# Fitting a minibinder to the helical face of an Acb2/Tad1 hairpin domain

The site on this Acb2/Tad1 hairpin domain-containing protein from Bacillota posed a mixed chemical problem. Hydrophobic and small polar side chains lay among arginine, lysine and glutamate, so a binder had to cover the greasy surface without stranding charged groups away from water or a partner.

Target sequence: MNQIIFYDSNKEQIEKYQAIRDKAKELAALIENECPDGREKSLAFTKIEEASLWANASIARNGK

Starting minibinder, 87 residues: SNSRIGQDILIFIVSPFLTAPPREFITDFNTAYGTLLRLARENDPDVAELLKKLKAQMDVIAKEPDDKLMKNKIKAATLDFARLLSQ

In silico complex, binder last:
């Protein structure tokens, strides 16, 4: 059994991580479809990934 | 060294990714890799090196044609990453 995956995470936390990821993907898809290519668009994708990472960290550290 | 950024990266990688189909996991990992590597380098170069090792493993795993085997290889690689972080 792979105990390290989801260490300290319960089902409710996992569902929150998944929901945040799903919404981040929706926002990224909208930006891909509506924004012209360029460095600003690339930076927007980077910021979405960063936001998702910190949201996950918040849940993991404070939502157990 | 076991740093807070390594734990944050591990949680980010494994929580939503390992429940996804394996090709979707690889795509999501590759999409995030540059951001994760920058954050690792800024906070803990040892974590950045571990993440580079994981990336090299994922590039090889991406060539696996069998989805069940690909998923098992992803699990093994992410477990190895987690184990090395705890040292």

All structures and changes in binding described here were computed, not measured. Each candidate was made from the best design so far, called the reference, and compared with it. Target residues are always labelled as such, and all others belong to the binder.

At the start, helix 1 lay along the site, with D8 paired with target R61, I11 against target N56 and A60, F12 against target S52 and L53, and P16 and F17 against target R21. Helix 2 supplied a charged flank, where E24 and D28 paired with target K25 and R38 with target E50. From helix 4, A82 reached target I4.

## The salt bridges and the flanking contacts

The predicted affinity conferred by D8→E and D28→Y trailed that of the reference by a wide margin. The aspartates had formed salt bridges with target R61 and K25, respectively. Glutamate kept the charge on a longer arm, whereas tyrosine replaced it with a neutral ring. Either could have spoiled a pairing, but the candidate could not be placed reliably on the target, and the two effects were not separated.

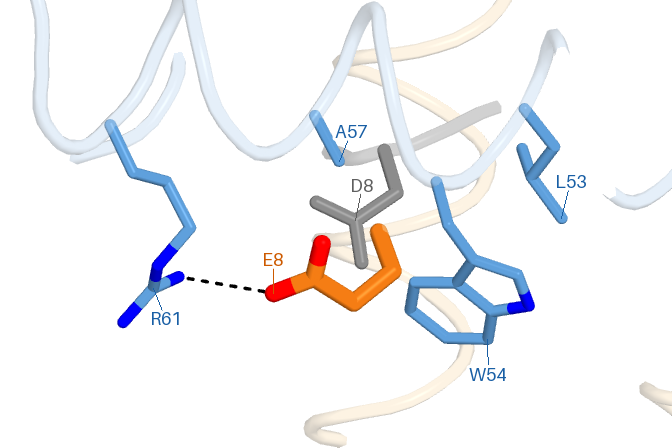
D8→E beside target L53, W54, A57 and R61, with the old side chain gray, the new one orange and target residues blue. Dashes in these pictures mark polar contacts in a single prediction; the text follows the consensus of the predictions, so the two can differ.

It seemed from the prediction that I5→T and F17→L, when placed in the reference, were unfavorable to binding. Binder I5 had grazed target W54, and F17 had rested against target R21. Both substitutions reduced nonpolar surface, which may have mattered, although there was no dependable model of the new complex to show it.

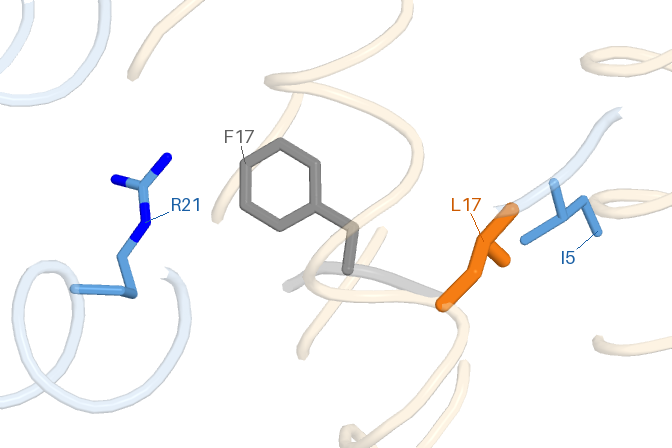
F17→L overlaid on the earlier design's pose, with target I5 and R21.

The A82→L candidate was predicted to bind the target less avidly than the reference. The alanine methyl had sat against target I4. Leucine may have been too bulky for that approach, but its position remained uncertain, and the starting design stayed the reference.

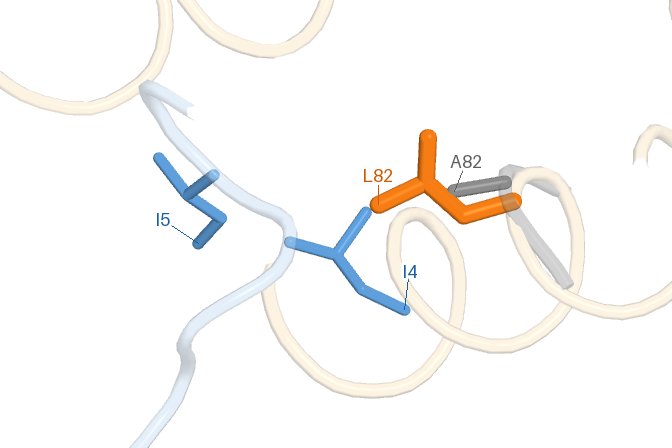
A82→L overlaid on the earlier design's pose, with target I4 and I5.

## Helix 1 and the loop beyond it

Candidate 4, Q7→E with I11→P: predicted binding improved over the reference. Q7 had made no lasting contact, whereas E7 formed a salt bridge with target R61. P11 kept the isoleucine's contacts with target N56 and A60 and added target A57. Proline usually strains a helix, but it is better tolerated near the beginning, and its compact ring plausibly suited this alanine-rich surface.

Nearby, I9 met target L53, S15 gained a hydrogen bond to target N56, and F17 exchanged target R21 for target Y7, while T35 left target E50. Both substitutions were carried forward.

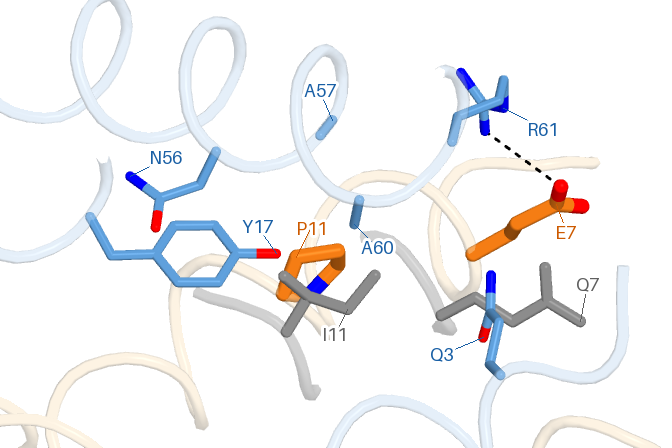
I11→P and Q7→E with target Q3, Y17, N56, A57, A60 and R61.

The computed affinity conferred by P16→M roughly equalled that of the reference. Methionine only brushed target R21, where proline had sat snugly. Contacts from I9 to target L53 and P11 to target N56 lapsed, while V14 met target I5 and E7 gained a backbone hydrogen bond with target R61. Gains and losses may have cancelled, and P16 was retained.

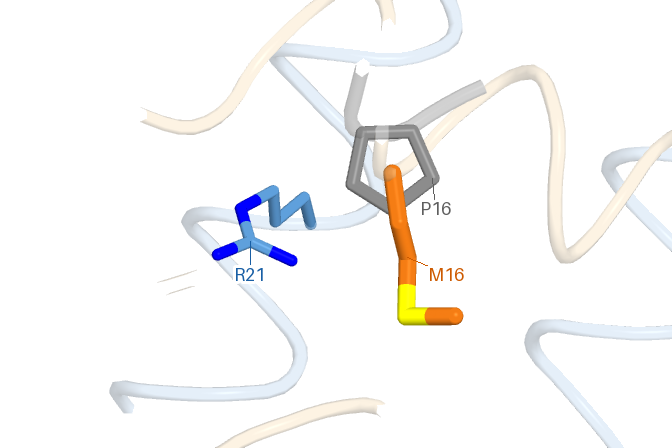
P16→M beside target R21.

In the calculations, A20→M together with R83→K appeared unfavorable to binding. The loop methionine made only glancing contact with target R21 and K25, and neither side chain at position 83 engaged the target steadily. The salt bridges that E24 and D28 made to target R21 in this reference disappeared. The larger loop residue may have disturbed them, though it was never tried alone.

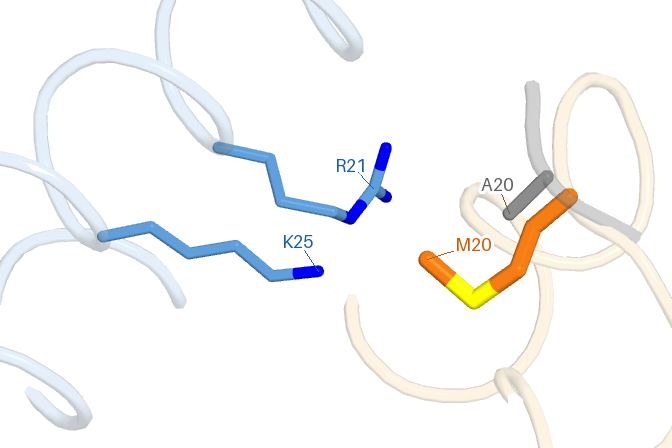
A20→M with target R21 and K25.

The P16→K candidate was expected to bind less avidly than the reference. Lysine gave up the contact with target R21 and scarcely reached target E49. Methionine had loosened much the same contacts without a net penalty, so the likelier cost was a positive charge introduced near the target's arginine.

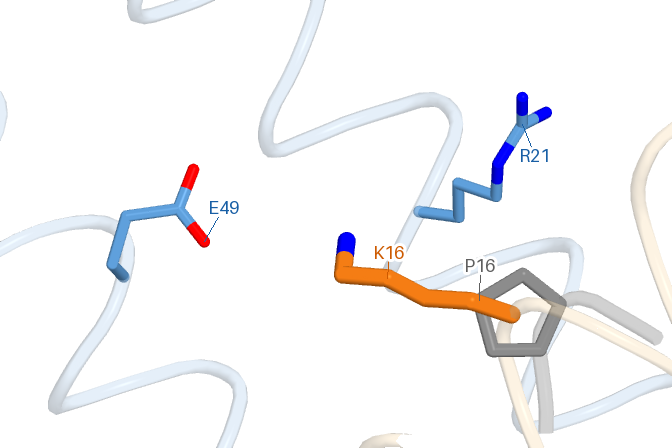
P16→K with target R21 and E49.

Candidate 8, P11→I: modelled binding deteriorated against the reference. Isoleucine still touched target N56 and A60 but lost target A57, and I9 and L18 came away from target L53 and Y17, respectively. Because E7 stayed in place, this reversal showed that proline made its own contribution, perhaps by seating the helix better.

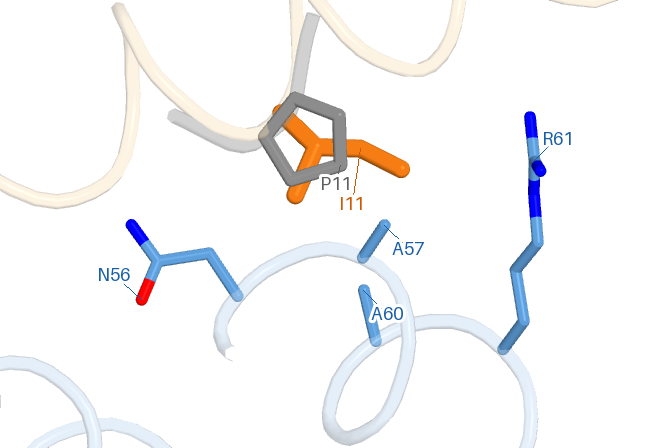
P11→I with target N56, A57, A60 and R61.

The predicted affinity conferred by E7→Y and A82→M fell far below that of the reference. Tyrosine removed the charge that had paired with target R61, and methionine added bulk where alanine lightly touched target I4. Crowding would agree with the earlier leucine result at position 82, but no trustworthy pose emerged and neither substitution could be singled out.

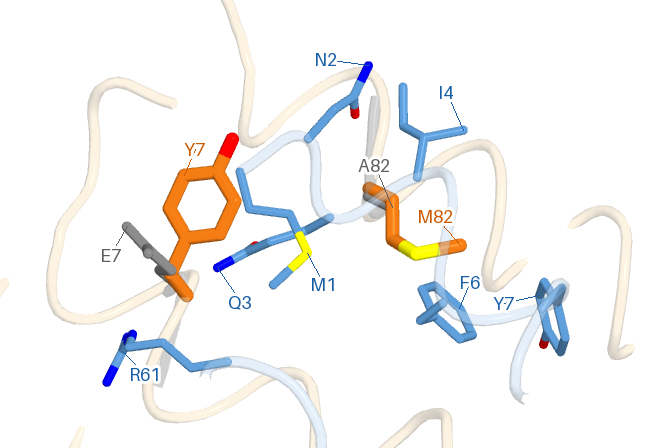
E7→Y and A82→M overlaid on the earlier design's pose, with target M1, N2, Q3, I4, F6, Y7 and R61.

It seemed that F12→R and F17→M, when placed in the reference, were strongly unfavorable to predicted binding. F12 had covered target S52, L53 and N56, while F17 had leaned on target Y7. The new arrangement was unresolved. Putting a charged group over the target's leucine was a plausible cost, though the loss of the ring at position 17 could have contributed.

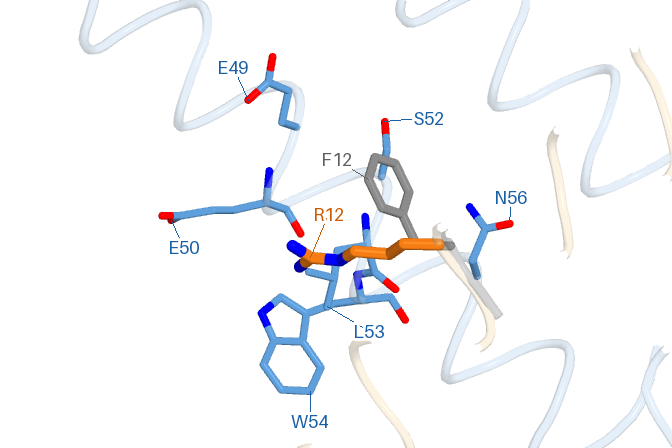
F12→R overlaid on the earlier design's pose, with target E49, E50, S52, L53, W54 and N56.

The candidate with V14→M and F17→T was predicted to bind about as well as the reference. M14 lay against target F6 and Y7, as valine had, and T17 replaced ring packing with a hydrogen bond to target Y7. Some contacts elsewhere lapsed, including the hydrogen bond from T78 to that same tyrosine. An aromatic residue at position 17 thus looked dispensable, at least alongside M14, but the pair was not adopted.

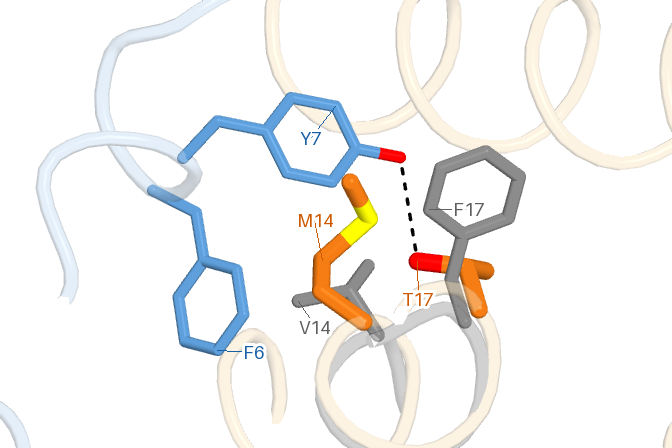
V14→M and F17→T with target F6 and Y7.

Candidate 12, P11→E: computed binding deteriorated sharply against the reference. Proline had nestled against target N56, A57 and A60, none of which could neutralize a carboxylate. No reliable complex was obtained, but the expense of stripping water from glutamate there was a reasonable explanation.

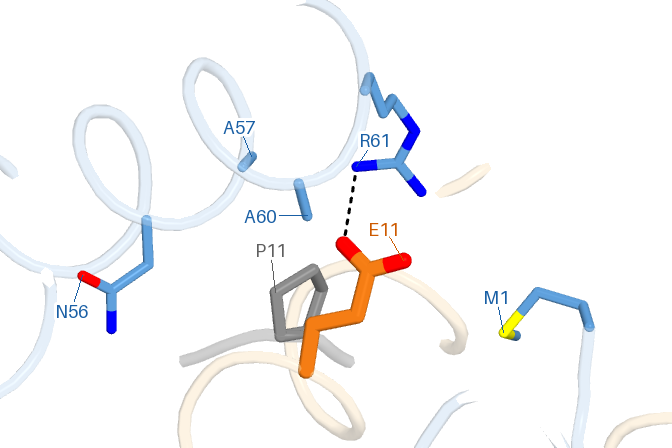
P11→E with target M1, N56, A57, A60 and R61.

## Helix 2 opposite target E49

The predicted affinity conferred by T31→R exceeded that of the reference. Threonine had hardly reached target E49, whereas arginine lay along it and formed a salt bridge. That pairing apparently outweighed both the nearby positive charge of target K25 and the loss of a hydrogen bond from T35 to target E49. R31 joined E7 and P11 in the reference.

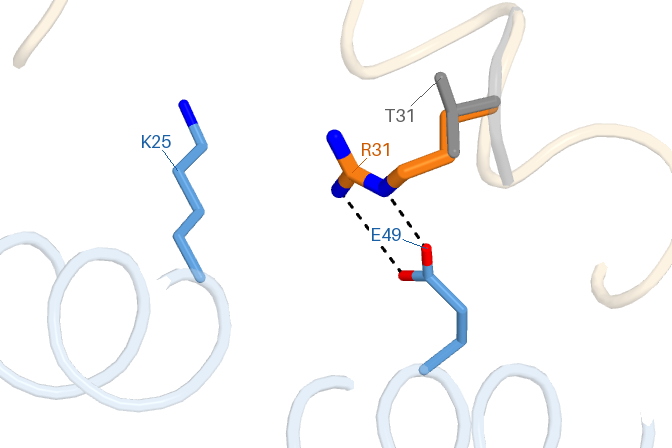
T31→R with target K25 and E49.

## Along helix 1 and across to helix 4

Placed in this reference, E7→Q seemed unfavorable to modelled binding. By now E7 only skimmed target R61, and glutamine did the same, while the distant hydrogen bond from T19 to target Q18 was lost. The local contacts did not explain the result, although a charge can attract without forming a steady salt bridge.

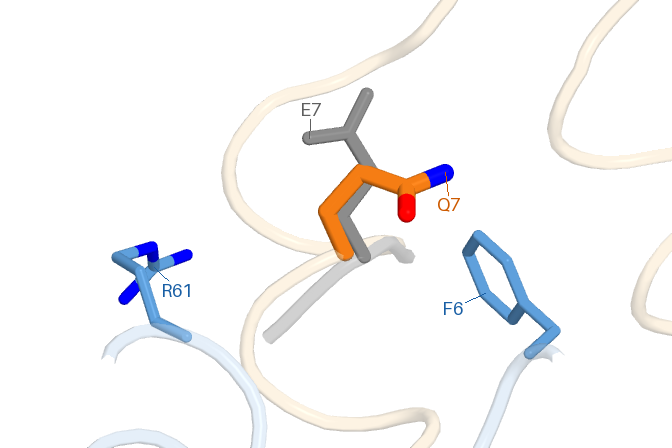
E7→Q with target F6 and R61.

The candidate combining E7→Q and F12→Y was expected to bind about as well as the reference. Tyrosine preserved the ring's contacts with target S52, L53 and N56 and added a hydrogen bond to target E49. Since Q7 alone had been a liability, the even outcome suggested that Y12 had repaid its cost. The reference did not change.

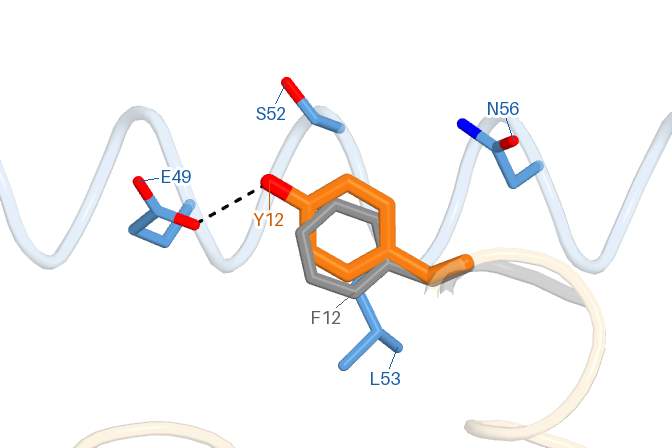
F12→Y with target E49, S52, L53 and N56.

Candidate 16, E7→Q with P16→M: predicted binding deteriorated relative to the reference. Q7 merely brushed target N2 and R61, M16 had little hold on target R21, and both P11 and F12 drew away from target N56. Unlike Y12, methionine did not make up for the missing glutamate.

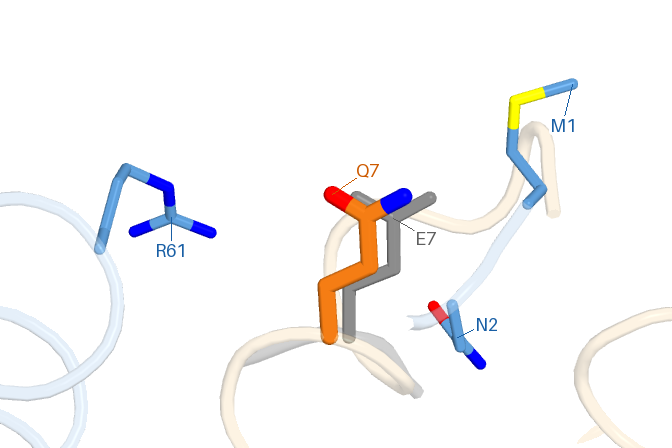
E7→Q with target M1, N2 and R61.

The computed affinity conferred by L79→F was about equal to that of the reference. Leucine on helix 4 had touched target Y7, whereas phenylalanine found no consistent partner. That contact therefore seemed to contribute little, and L79 stayed.

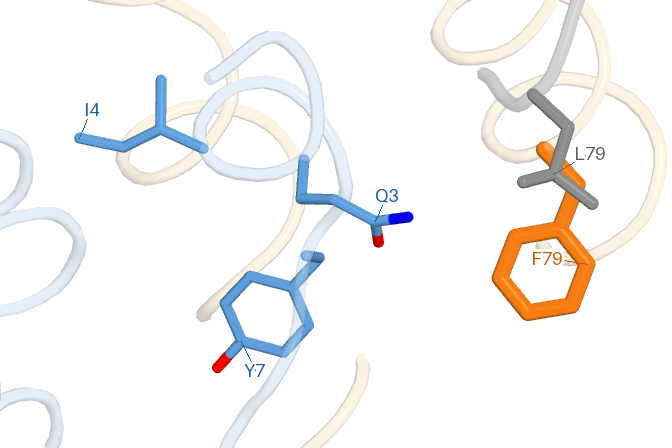
L79→F with target Q3, I4 and Y7.

It seemed that F12→Y and P16→M, placed together in the reference, were favorable to predicted binding. Y12 again covered target S52, L53 and N56, and it both leaned on and hydrogen-bonded to target E49. M16 left target R21 for a faint contact with target E49. Binder I5, T19 and A32 gained contacts with target W54, Y17 and E49, respectively, while I9, P11 and L18 lost some packing.

The earlier candidates pointed to tyrosine as the likelier source of the gain, but it was never tried alone, so methionine may have shared in it. Both were carried forward.

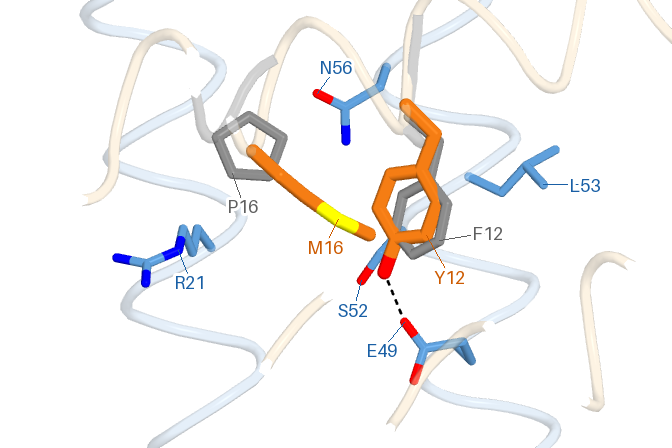
F12→Y and P16→M with target R21, E49, S52, L53 and N56.

The candidate with E7→V and P11→W was predicted to bind about as avidly as the reference. Valine lost the glutamate's light contacts with target N2 and R61, while tryptophan rested on target I5 and A60, as proline did in this reference. R4 gained contact with target R61, and L10 and A82 left target N2. A large ring could evidently be accommodated at position 11, though it may have been offsetting a loss at position 7. Neither substitution was kept.

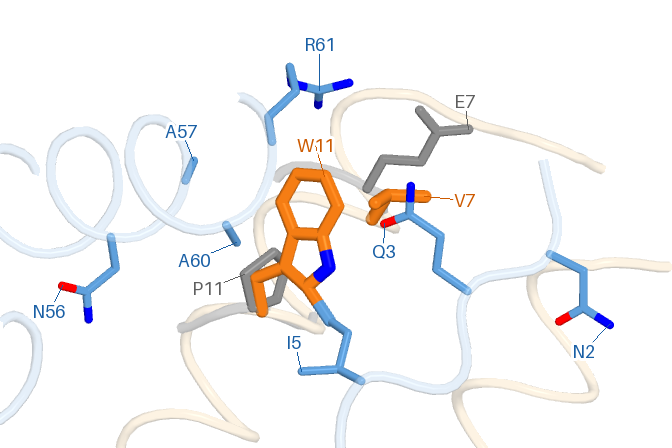
P11→W and E7→V with target N2, Q3, I5, N56, A57, A60 and R61.

## The whole interface

The best design was candidate 18, which differed from the start by Q7→E, I11→P, F12→Y, P16→M and T31→R. It was predicted to bind far better than the starting design, and its interface was modelled with confidence.

Final sequence: SNSRIGEDILPYIVSMFLTAPPREFITDFNRAYGTLLRLARENDPDVAELLKKLKAQMDVIAKEPDDKLMKNKIKAATLDFARLLSQ

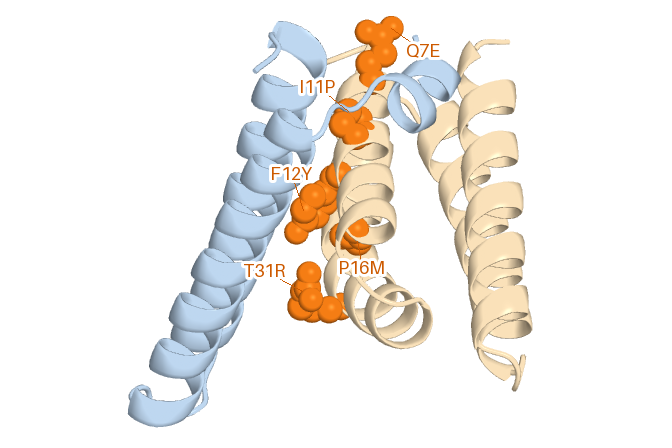
The final complex, with the target pale blue, the binder pale orange and side chains that differ from the start as orange spheres.

The predictions favored an interface centered on helix 1. Position 12 was best served by an aromatic ring over target S52, L53 and N56, apparently with added benefit from a hydroxyl reaching target E49. Position 11 suited an uncharged ring against target A60: proline outperformed isoleucine, and tryptophan was tolerated alongside V7. V14, F17 and L18 extended the nonpolar surface over target I5, F6 and I14, with some latitude at positions 14 and 17.

Around that center, the predictions favored complementary charges: acids at positions 7 and 8 near target R61, acids at 24 and 28 facing target R21 and K25, and arginines at 31 and 38 opposite target E49 and E50. Of these, only E7 and R31 were supported by single substitutions.

They argued against glutamate at position 11, lysine at 16 and extra bulk at 82. On the weaker evidence of paired substitutions, they also discouraged arginine at 12, a larger loop residue at 20, and disturbing the aspartates at 8 and 28.